Scientist: The target is a pilin assembly protein, and the binder is a helical minibinder of 65 residues.

Target: MKIRELAQHWEENAKGRLSKTAYRIHLDVEAAARLAALSEMYPKRQTEELLGELIGAALEELEASFPYIQGRQVVATDEEGDPLYEDIGPTPRFLALSRQHLQLMASQSDKPKH

Starting binder: SMKEILAYAVNKKVHDLYEEGPTPEKVKKLIAFVEKVKPMMGDFEKAYLQRVINRLKDLLAELEQ

Structure prediction before any mutation:
Amino acid sequence: MKIRELAQHWEENAKGRLSKTAYRIHLDVEAAARLAALSEMYPKRQTEELLGELIGAALEELEASFPYIQGRQVVATDEEGDPLYEDIGPTPRFLALSRQHLQLMASQSDKPKH
Amino acid sequence: SMKEILAYAVNKKVHDLYEEGPTPEKVKKLIAFVEKVKPMMGDFEKAYLQRVINRLKDLLAELEQ
Repeated sequence: MKIRELAQHWEENAKGRLSKTAYRIHLDVEAAARLAALSEMYPKRQTEELLGELIGAALEELEASFPYIQGRQVVATDEEGDPLYEDIGPTPRFLALSRQHLQLMASQSDKPKH
Repeated sequence: SMKEILAYAVNKKVHDLYEEGPTPEKVKKLIAFVEKVKPMMGDFEKAYLQRVINRLKDLLAELEQ
């Protein structure tokens, strides 16, 4: 979800799935003040929920910013027969690690199947 | 894995799009390609490919203004 879409999302009563992993941080004073202002503007969401959704949007932007760096190895061909080269940039490692952590965290989900 | 190989294919095509100069027709063609690949993937890769599609749709909207 794009950051410009978050304000409308917060006015709508939608919720995501949360991991059991928690982080403790101290924000810069200006960032903390701006987050507090958002919490007053969107009282249907807790401050922690707003922060979590802001981090999610920032991670999507970071993911999009990773450069494709063409390796030397052809790893597949497309439907037109053109070679598809390995990406030796950050994206494959970021996605592989993200998948690994997601699989672990999803198995520890707050929503048991029983 | 085969799913990672398809993700590499998408990254190369996005890179080539920008290197060649994006046009509405090229962007629409790439969106169609990614939409075709997406249902072949597991849930993690579907979510990633949907994010790629959304960014390409935003680019298309920019180019058509």

Where is the site?

Colleague: It spans the target's helical stretches around E63 and L95, strands carrying V75 and L84, and nearby loops, facing mainly the binder's first and third helices. Every structure and effect here is computed, with no experiment to confirm it.

Scientist: The starting binder is the baseline until a candidate beats it. Is binding preserved in K13R/L49A?

Colleague: No, it's predicted to be reduced. Binder K13 forms a salt bridge with target D78, which arginine fails to keep despite sharing the charge. Position 49, in the third helix, has no lasting target contact either way. The lost bridge may matter, but so may shrinking the leucine.

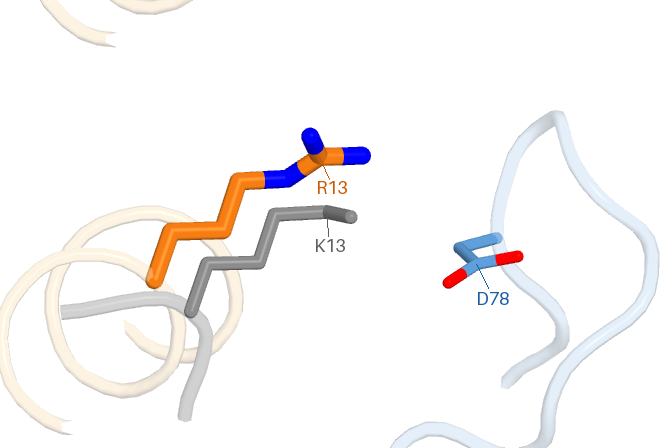
K13R beside target D78, with the old side chain gray, the new one orange and target residues blue. Throughout, dashed lines are the polar contacts of just the one model drawn; the discussion ignores those that don't recur across predictions.

Scientist: Relative to the baseline, is K12F/R55K a tighter or a looser binder?

Colleague: Neither; predicted affinity is about the same. In the binder's first helix, F12 keeps the lysine's contacts with target Y68, L84 and Y85 and adds Q70. In the third, K55 pairs with target E61, whereas arginine pairs with E63 and rests against A64. Gains and losses may cancel.

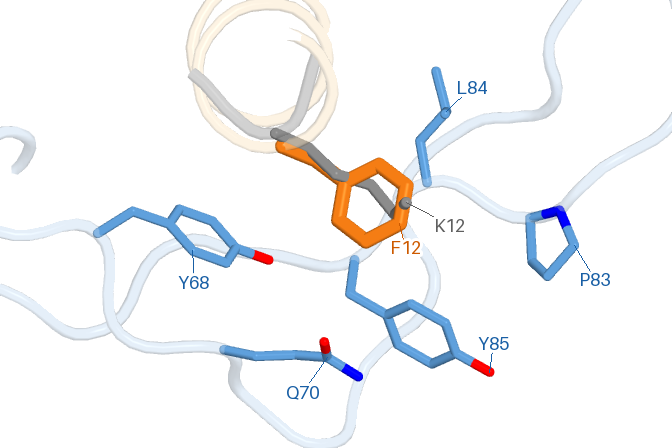
K12F among target Y68, Q70, L84 and Y85.

Scientist: Would you keep I5L/F44Q or drop it?

Colleague: Either way; modelled binding hardly shifts, so the baseline stays. Binder L5 meets target V75 as isoleucine does. Binder F44 lies against target L95, S98, R99 and L102, while glutamine keeps R99 and hydrogen-bonds to the L95 backbone, perhaps making up for the lost ring.

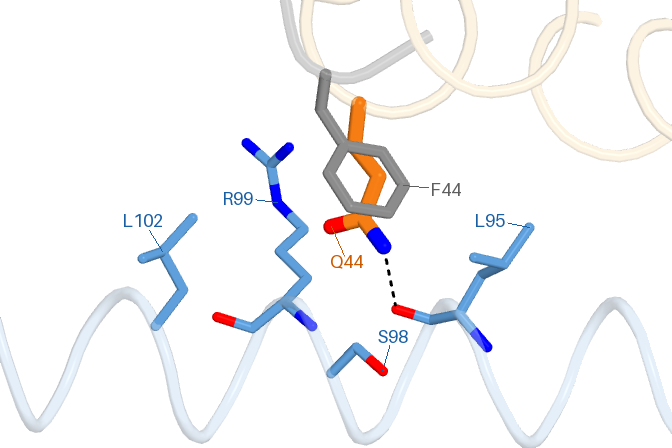
F44Q facing target L95, S98, R99 and L102.

Scientist: Could E4Q/R51K give a tighter hold on the target?

Colleague: No, the predicted hold is looser. Binder position 4 only grazes target R99 in both forms. Binder K51 still reaches target E60 but loses arginine's salt bridge to E63, and binder R55 loses its bridge there too. Arginine's longer, forked side chain may suit this acidic patch better.

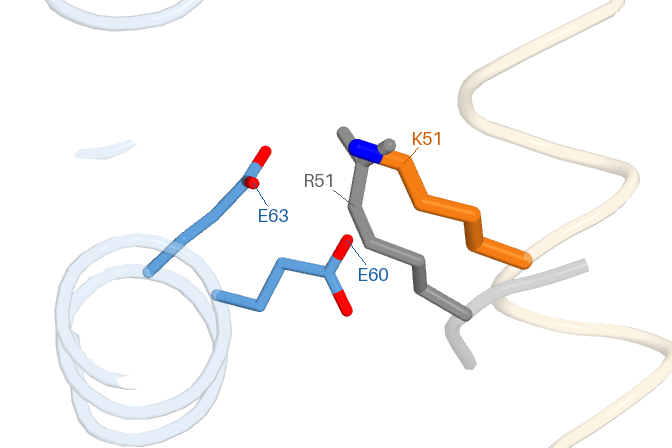
R51K near target E60 and E63.

Scientist: Does K12I/F44Y make this a weaker binder?

Colleague: Yes, weaker in the prediction. Binder I12 keeps target Y68 and Y85 but loses L84, while Y44 touches the same residues as phenylalanine. A short, branched side chain may fit poorly at 12, though the added hydroxyl at 44 could also cost something.

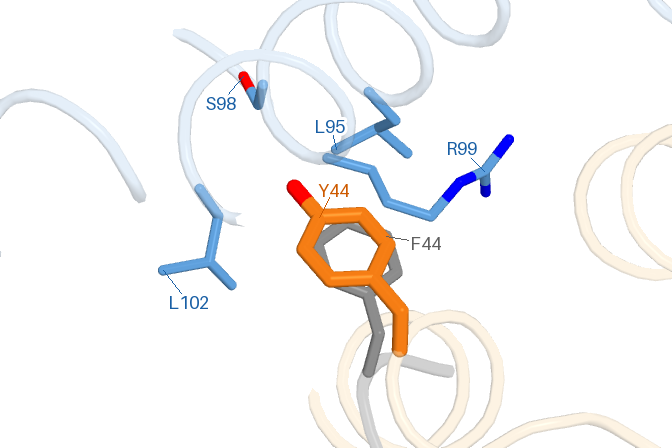
F44Y against target L95, S98, R99 and L102.

Scientist: Is binding lower or higher after S1N/D58V?

Colleague: Neither; the computed result is essentially the same. The binder's first residue has no persistent target contact before or after. Valine at 58 gives up the aspartate's salt bridges to target K2 and R4, suggesting that those pairings contribute little.

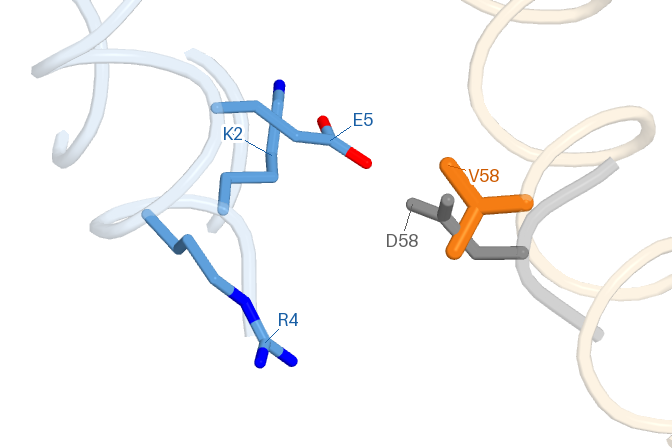
D58V near target K2, R4 and E5.

Scientist: Does I5D/K12W preserve binding?

Colleague: Yes, it's predicted to be essentially preserved. Binder D5 still touches target V75, despite its charge. W12 keeps the lysine's partners, adds target Q70 and hydrogen-bonds to the backbone of P83. These extra contacts bring no net gain, possibly because the aspartate offsets them.

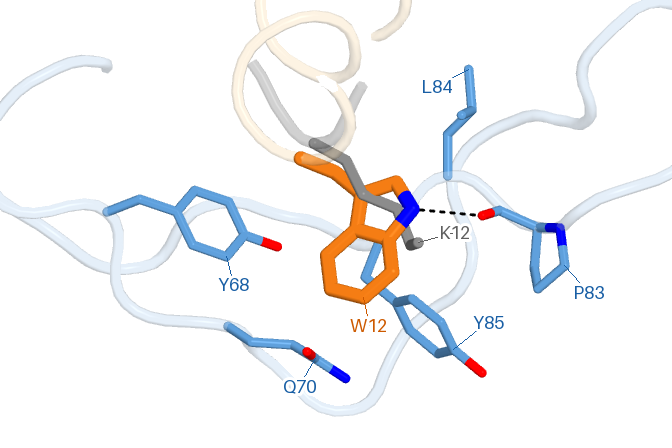
K12W among target Y68, Q70, P83, L84 and Y85.

Scientist: Is N11W/F44S tighter or looser than the baseline?

Colleague: Much looser by prediction, with no reliable placement on the target, so new contacts can't be read. The mutations replace binder N11, which hydrogen-bonds to target D87, with a bulky ring, and cut away the phenyl group lying on target L95 and L102. Either could be responsible.

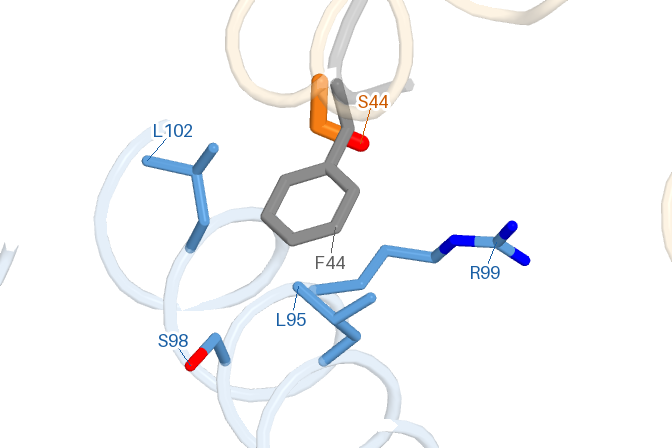
F44S, overlaid on the earlier design's pose, with target L95, S98, R99 and L102.

Scientist: Keep or drop H15W/V37K?

Colleague: Keep it; predicted binding improves, and this becomes the baseline. Binder H15 touches target Y68, and the broader tryptophan also covers P67. Position 37, in the second helix, stays without a regular target contact. The binder also shifts: its Y8 gains target V75 and E86, its I5 gains A76, and its K13 leaves D78. The benefit may come from the ring or from this repositioning.

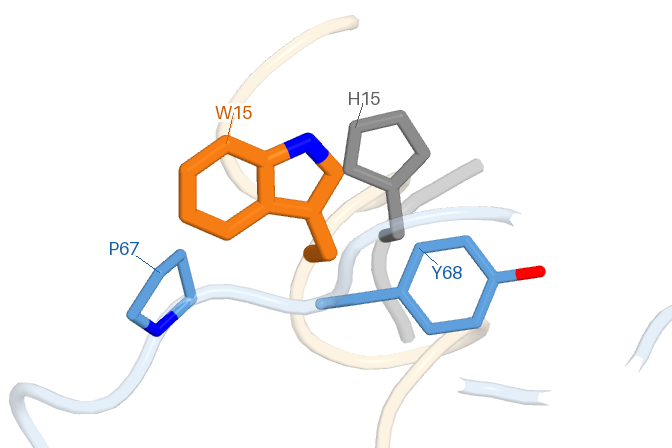
H15W beside target P67 and Y68.

Scientist: Could R51K/R55E tighten the hold?

Colleague: No, the modelled hold is far looser, and the binder's placement becomes uncertain. In this baseline, binder R51 pairs with target E63 and R55 with E61. Shortening one arginine and reversing the other's charge plausibly weakens attraction and adds repulsion along that acidic helix.

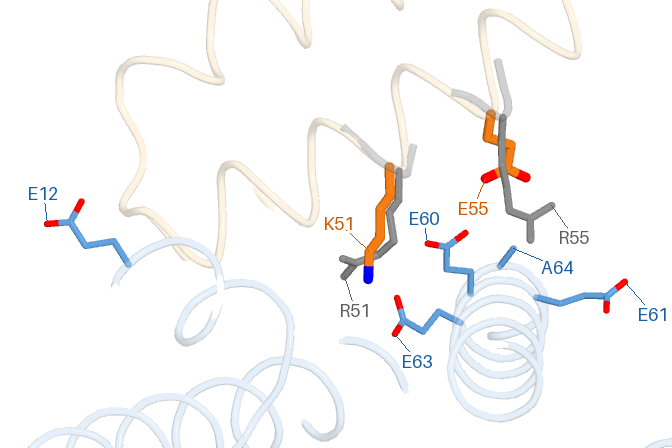
R51K/R55E with target E60, E61, E63 and A64.

Scientist: Does E45A/Q50R weaken binding?

Colleague: Yes, it's predicted to be much weaker. Alanine removes binder E45's salt bridge to target R99 and offers nothing in return, while neither glutamine nor arginine at 50 holds a target contact. The binder shifts as well, its K13 moving from target E79 to D78. Leaving R99 without this partner is a plausible cause, though not an isolated one.

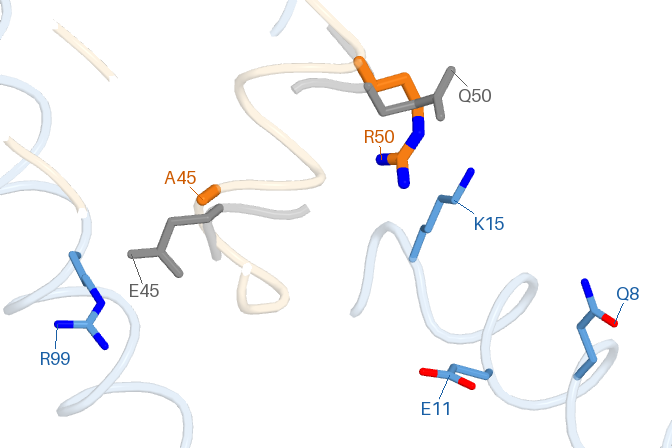
E45A/Q50R with target Q8, E11, K15 and R99.

Scientist: Is binding lower or higher with Y18K/E45Y?

Colleague: Higher in the model, so both mutations join the baseline. Binder Y45 trades the salt bridge for packing against target L95 and R99; an aromatic ring can lie along both leucine and the long arginine side chain. So position 45 seems to need useful contact more than negative charge. Binder K18 just brushes target A64, where tyrosine has no stable contact, and binder R55 regains target E63, so the credit may be shared.

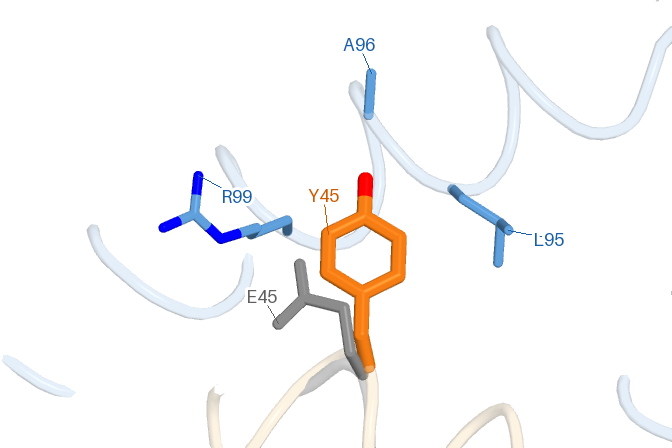
E45Y against target L95, A96 and R99.

Scientist: Is binding preserved in F44L/Y48V?

Colleague: No, it's predicted to fall sharply, and no dependable binding arrangement emerges. Binder F44 and Y48, a helical turn apart, both cover target L95, with Y48 also touching E63. Replacing both rings with smaller side chains probably leaves that surface poorly filled.

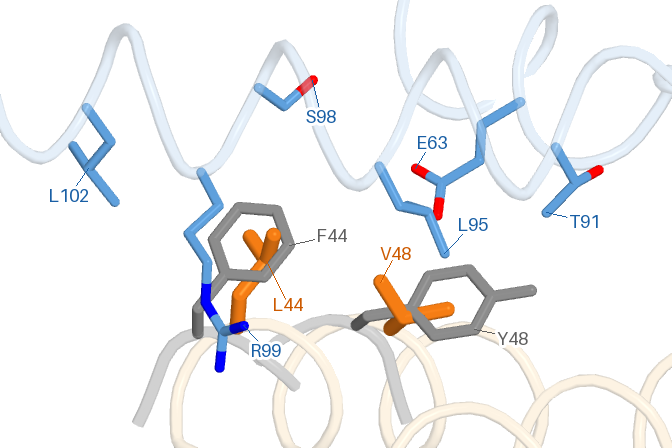
F44L/Y48V with target E63, L95, S98, R99 and L102.

Scientist: Does F44I/R55E bind more tightly or more loosely?

Colleague: More loosely, as computed. Binder I44 retains all of phenylalanine's partners. E55 loses the salt bridge to target E63 and only skims K2 and A64. Placing a negative charge near the target's glutamates is the likelier problem, although isoleucine may also fit less well.

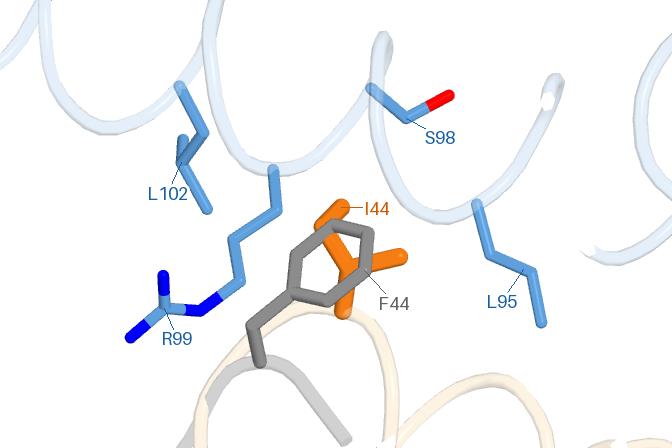
F44I facing target L95, S98, R99 and L102.

Scientist: Would you keep A7W/K12I?

Colleague: Drop it; predicted binding suffers. Binder A7 scarcely reaches target L95, whereas tryptophan settles against T91, P92 and L95. Binder I12 adds target L84 to Y68. However, binder N11 loses its hydrogen bond to target D87, which might outweigh the added packing. Both candidates carrying I12 fare worse, though neither tests it alone.

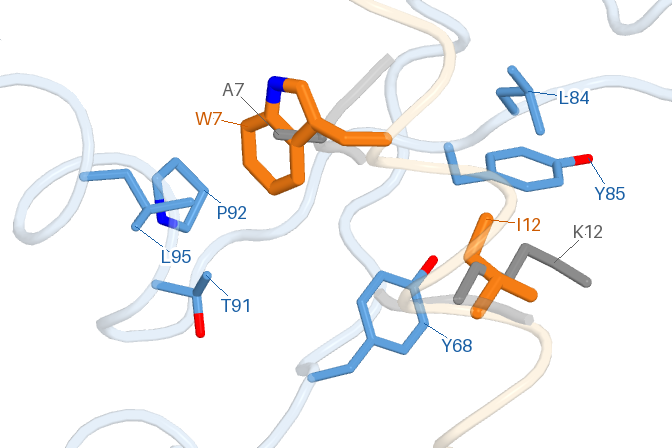
A7W/K12I with target Y68, L84, T91, P92 and L95.

Scientist: Could W15S/Y48W give a tighter hold?

Colleague: Yes, a tighter hold is predicted, and this is the new baseline. Binder S15 gives up target P67 and has only marginal contact with Y68, so tryptophan at 15 appears dispensable here. Binder W48 meets target E63 and L95, just as tyrosine does. Its larger ring may cover them better, but the contacts alone don't explain the gain.

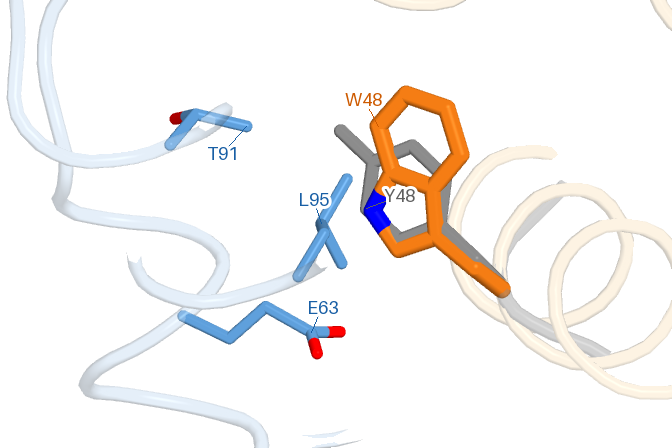
Y48W beside target E63, T91 and L95.

Scientist: Does Y8L/K13L make the binder weaker?

Colleague: Yes, far weaker in the prediction. Binder Y8 spans target V75, L84, E86, D87 and P92, and leucine loses V75 and L84. Binder L13 touches L84 but gives up lysine's salt bridge to target E79. Both lost reach and lost charge could contribute.

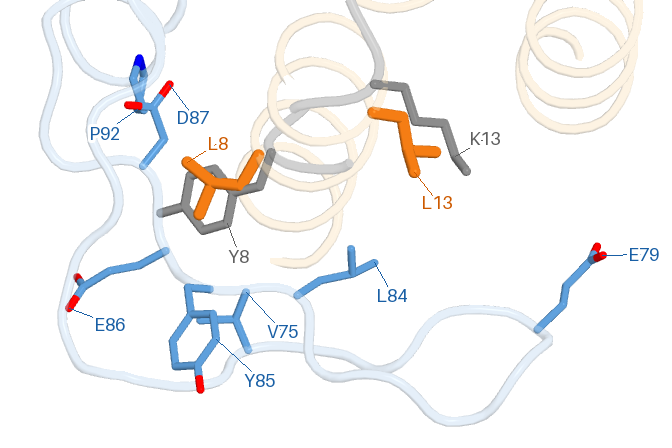
Y8L/K13L with target V75, E79, L84, E86, D87 and P92.

Scientist: Is binding lower or higher after I5Y/Y8M?

Colleague: Lower, by the model. Binder Y5 makes fuller contact with target V75 and A76 than isoleucine does. But M8 loses target V75 and E86, and binder N11 loses a hydrogen bond to target T91. Flexible methionine seems a poor substitute for tyrosine's flat ring.

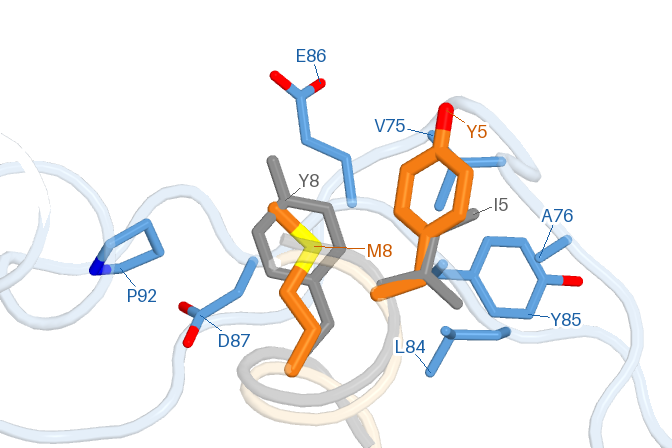
I5Y/Y8M with target V75, A76, L84, E86, D87 and P92.

Scientist: Is binding preserved with Y8F/R51W?

Colleague: No, a large reduction is predicted. Binder F8 keeps most of tyrosine's partners but loses target L84. Binder W51 lies against target E60, E63 and A64 yet cannot form arginine's salt bridge to E63, and binder N11 again loses its hydrogen bond to target T91. The missing hydroxyl, the missing charge or both may be responsible.

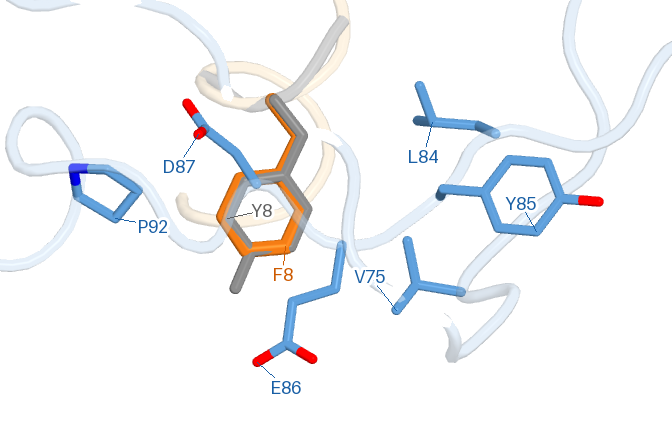
Y8F among target V75, L84, E86, D87 and P92.

Scientist: Which design comes out best overall?

Colleague: The baseline carrying H15S/Y18K/V37K/E45Y/Y48W relative to the start. Its predicted binding is far better than the starting binder's, and its interface is modelled with confidence.

Final binder: SMKEILAYAVNKKVSDLKEEGPTPEKVKKLIAFVEKKKPMMGDFYKAWLQRVINRLKDLLAELEQ

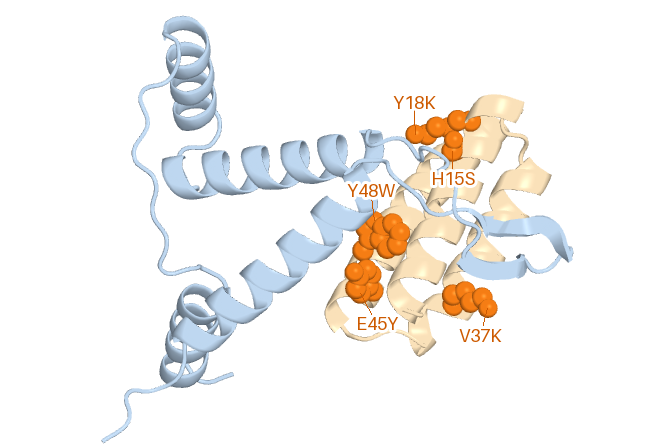
The whole final complex, with the target pale blue, the binder pale orange and side chains that differ from the start as orange spheres.

Scientist: What does this target want from a binder?

Colleague: The predictions favor aromatic side chains on the binder's third helix, with F44, Y45 and W48 together covering the target surface around L95 and R99, though glutamine at 44 is tolerated in one candidate. They also favor arginines at binder positions 51 and 55, facing the target's acidic E60 to E63 stretch, with lysine a possible substitute at 55.

On the first helix, they favor Y8 reaching from target V75 to P92, N11 hydrogen-bonding to target D87 and T91, and K13 pairing with target E79. Binder position 12, beside target Y68, accepts lysine or an aromatic ring, and positions 5, 15 and 58 look more forgiving.

They argue against glutamate at binder position 55, isoleucine at 12, alanine at 45, shrinking 44 and 48 together, and replacing Y8 or R51. Because every candidate pairs two mutations, these preferences for individual positions remain inferences.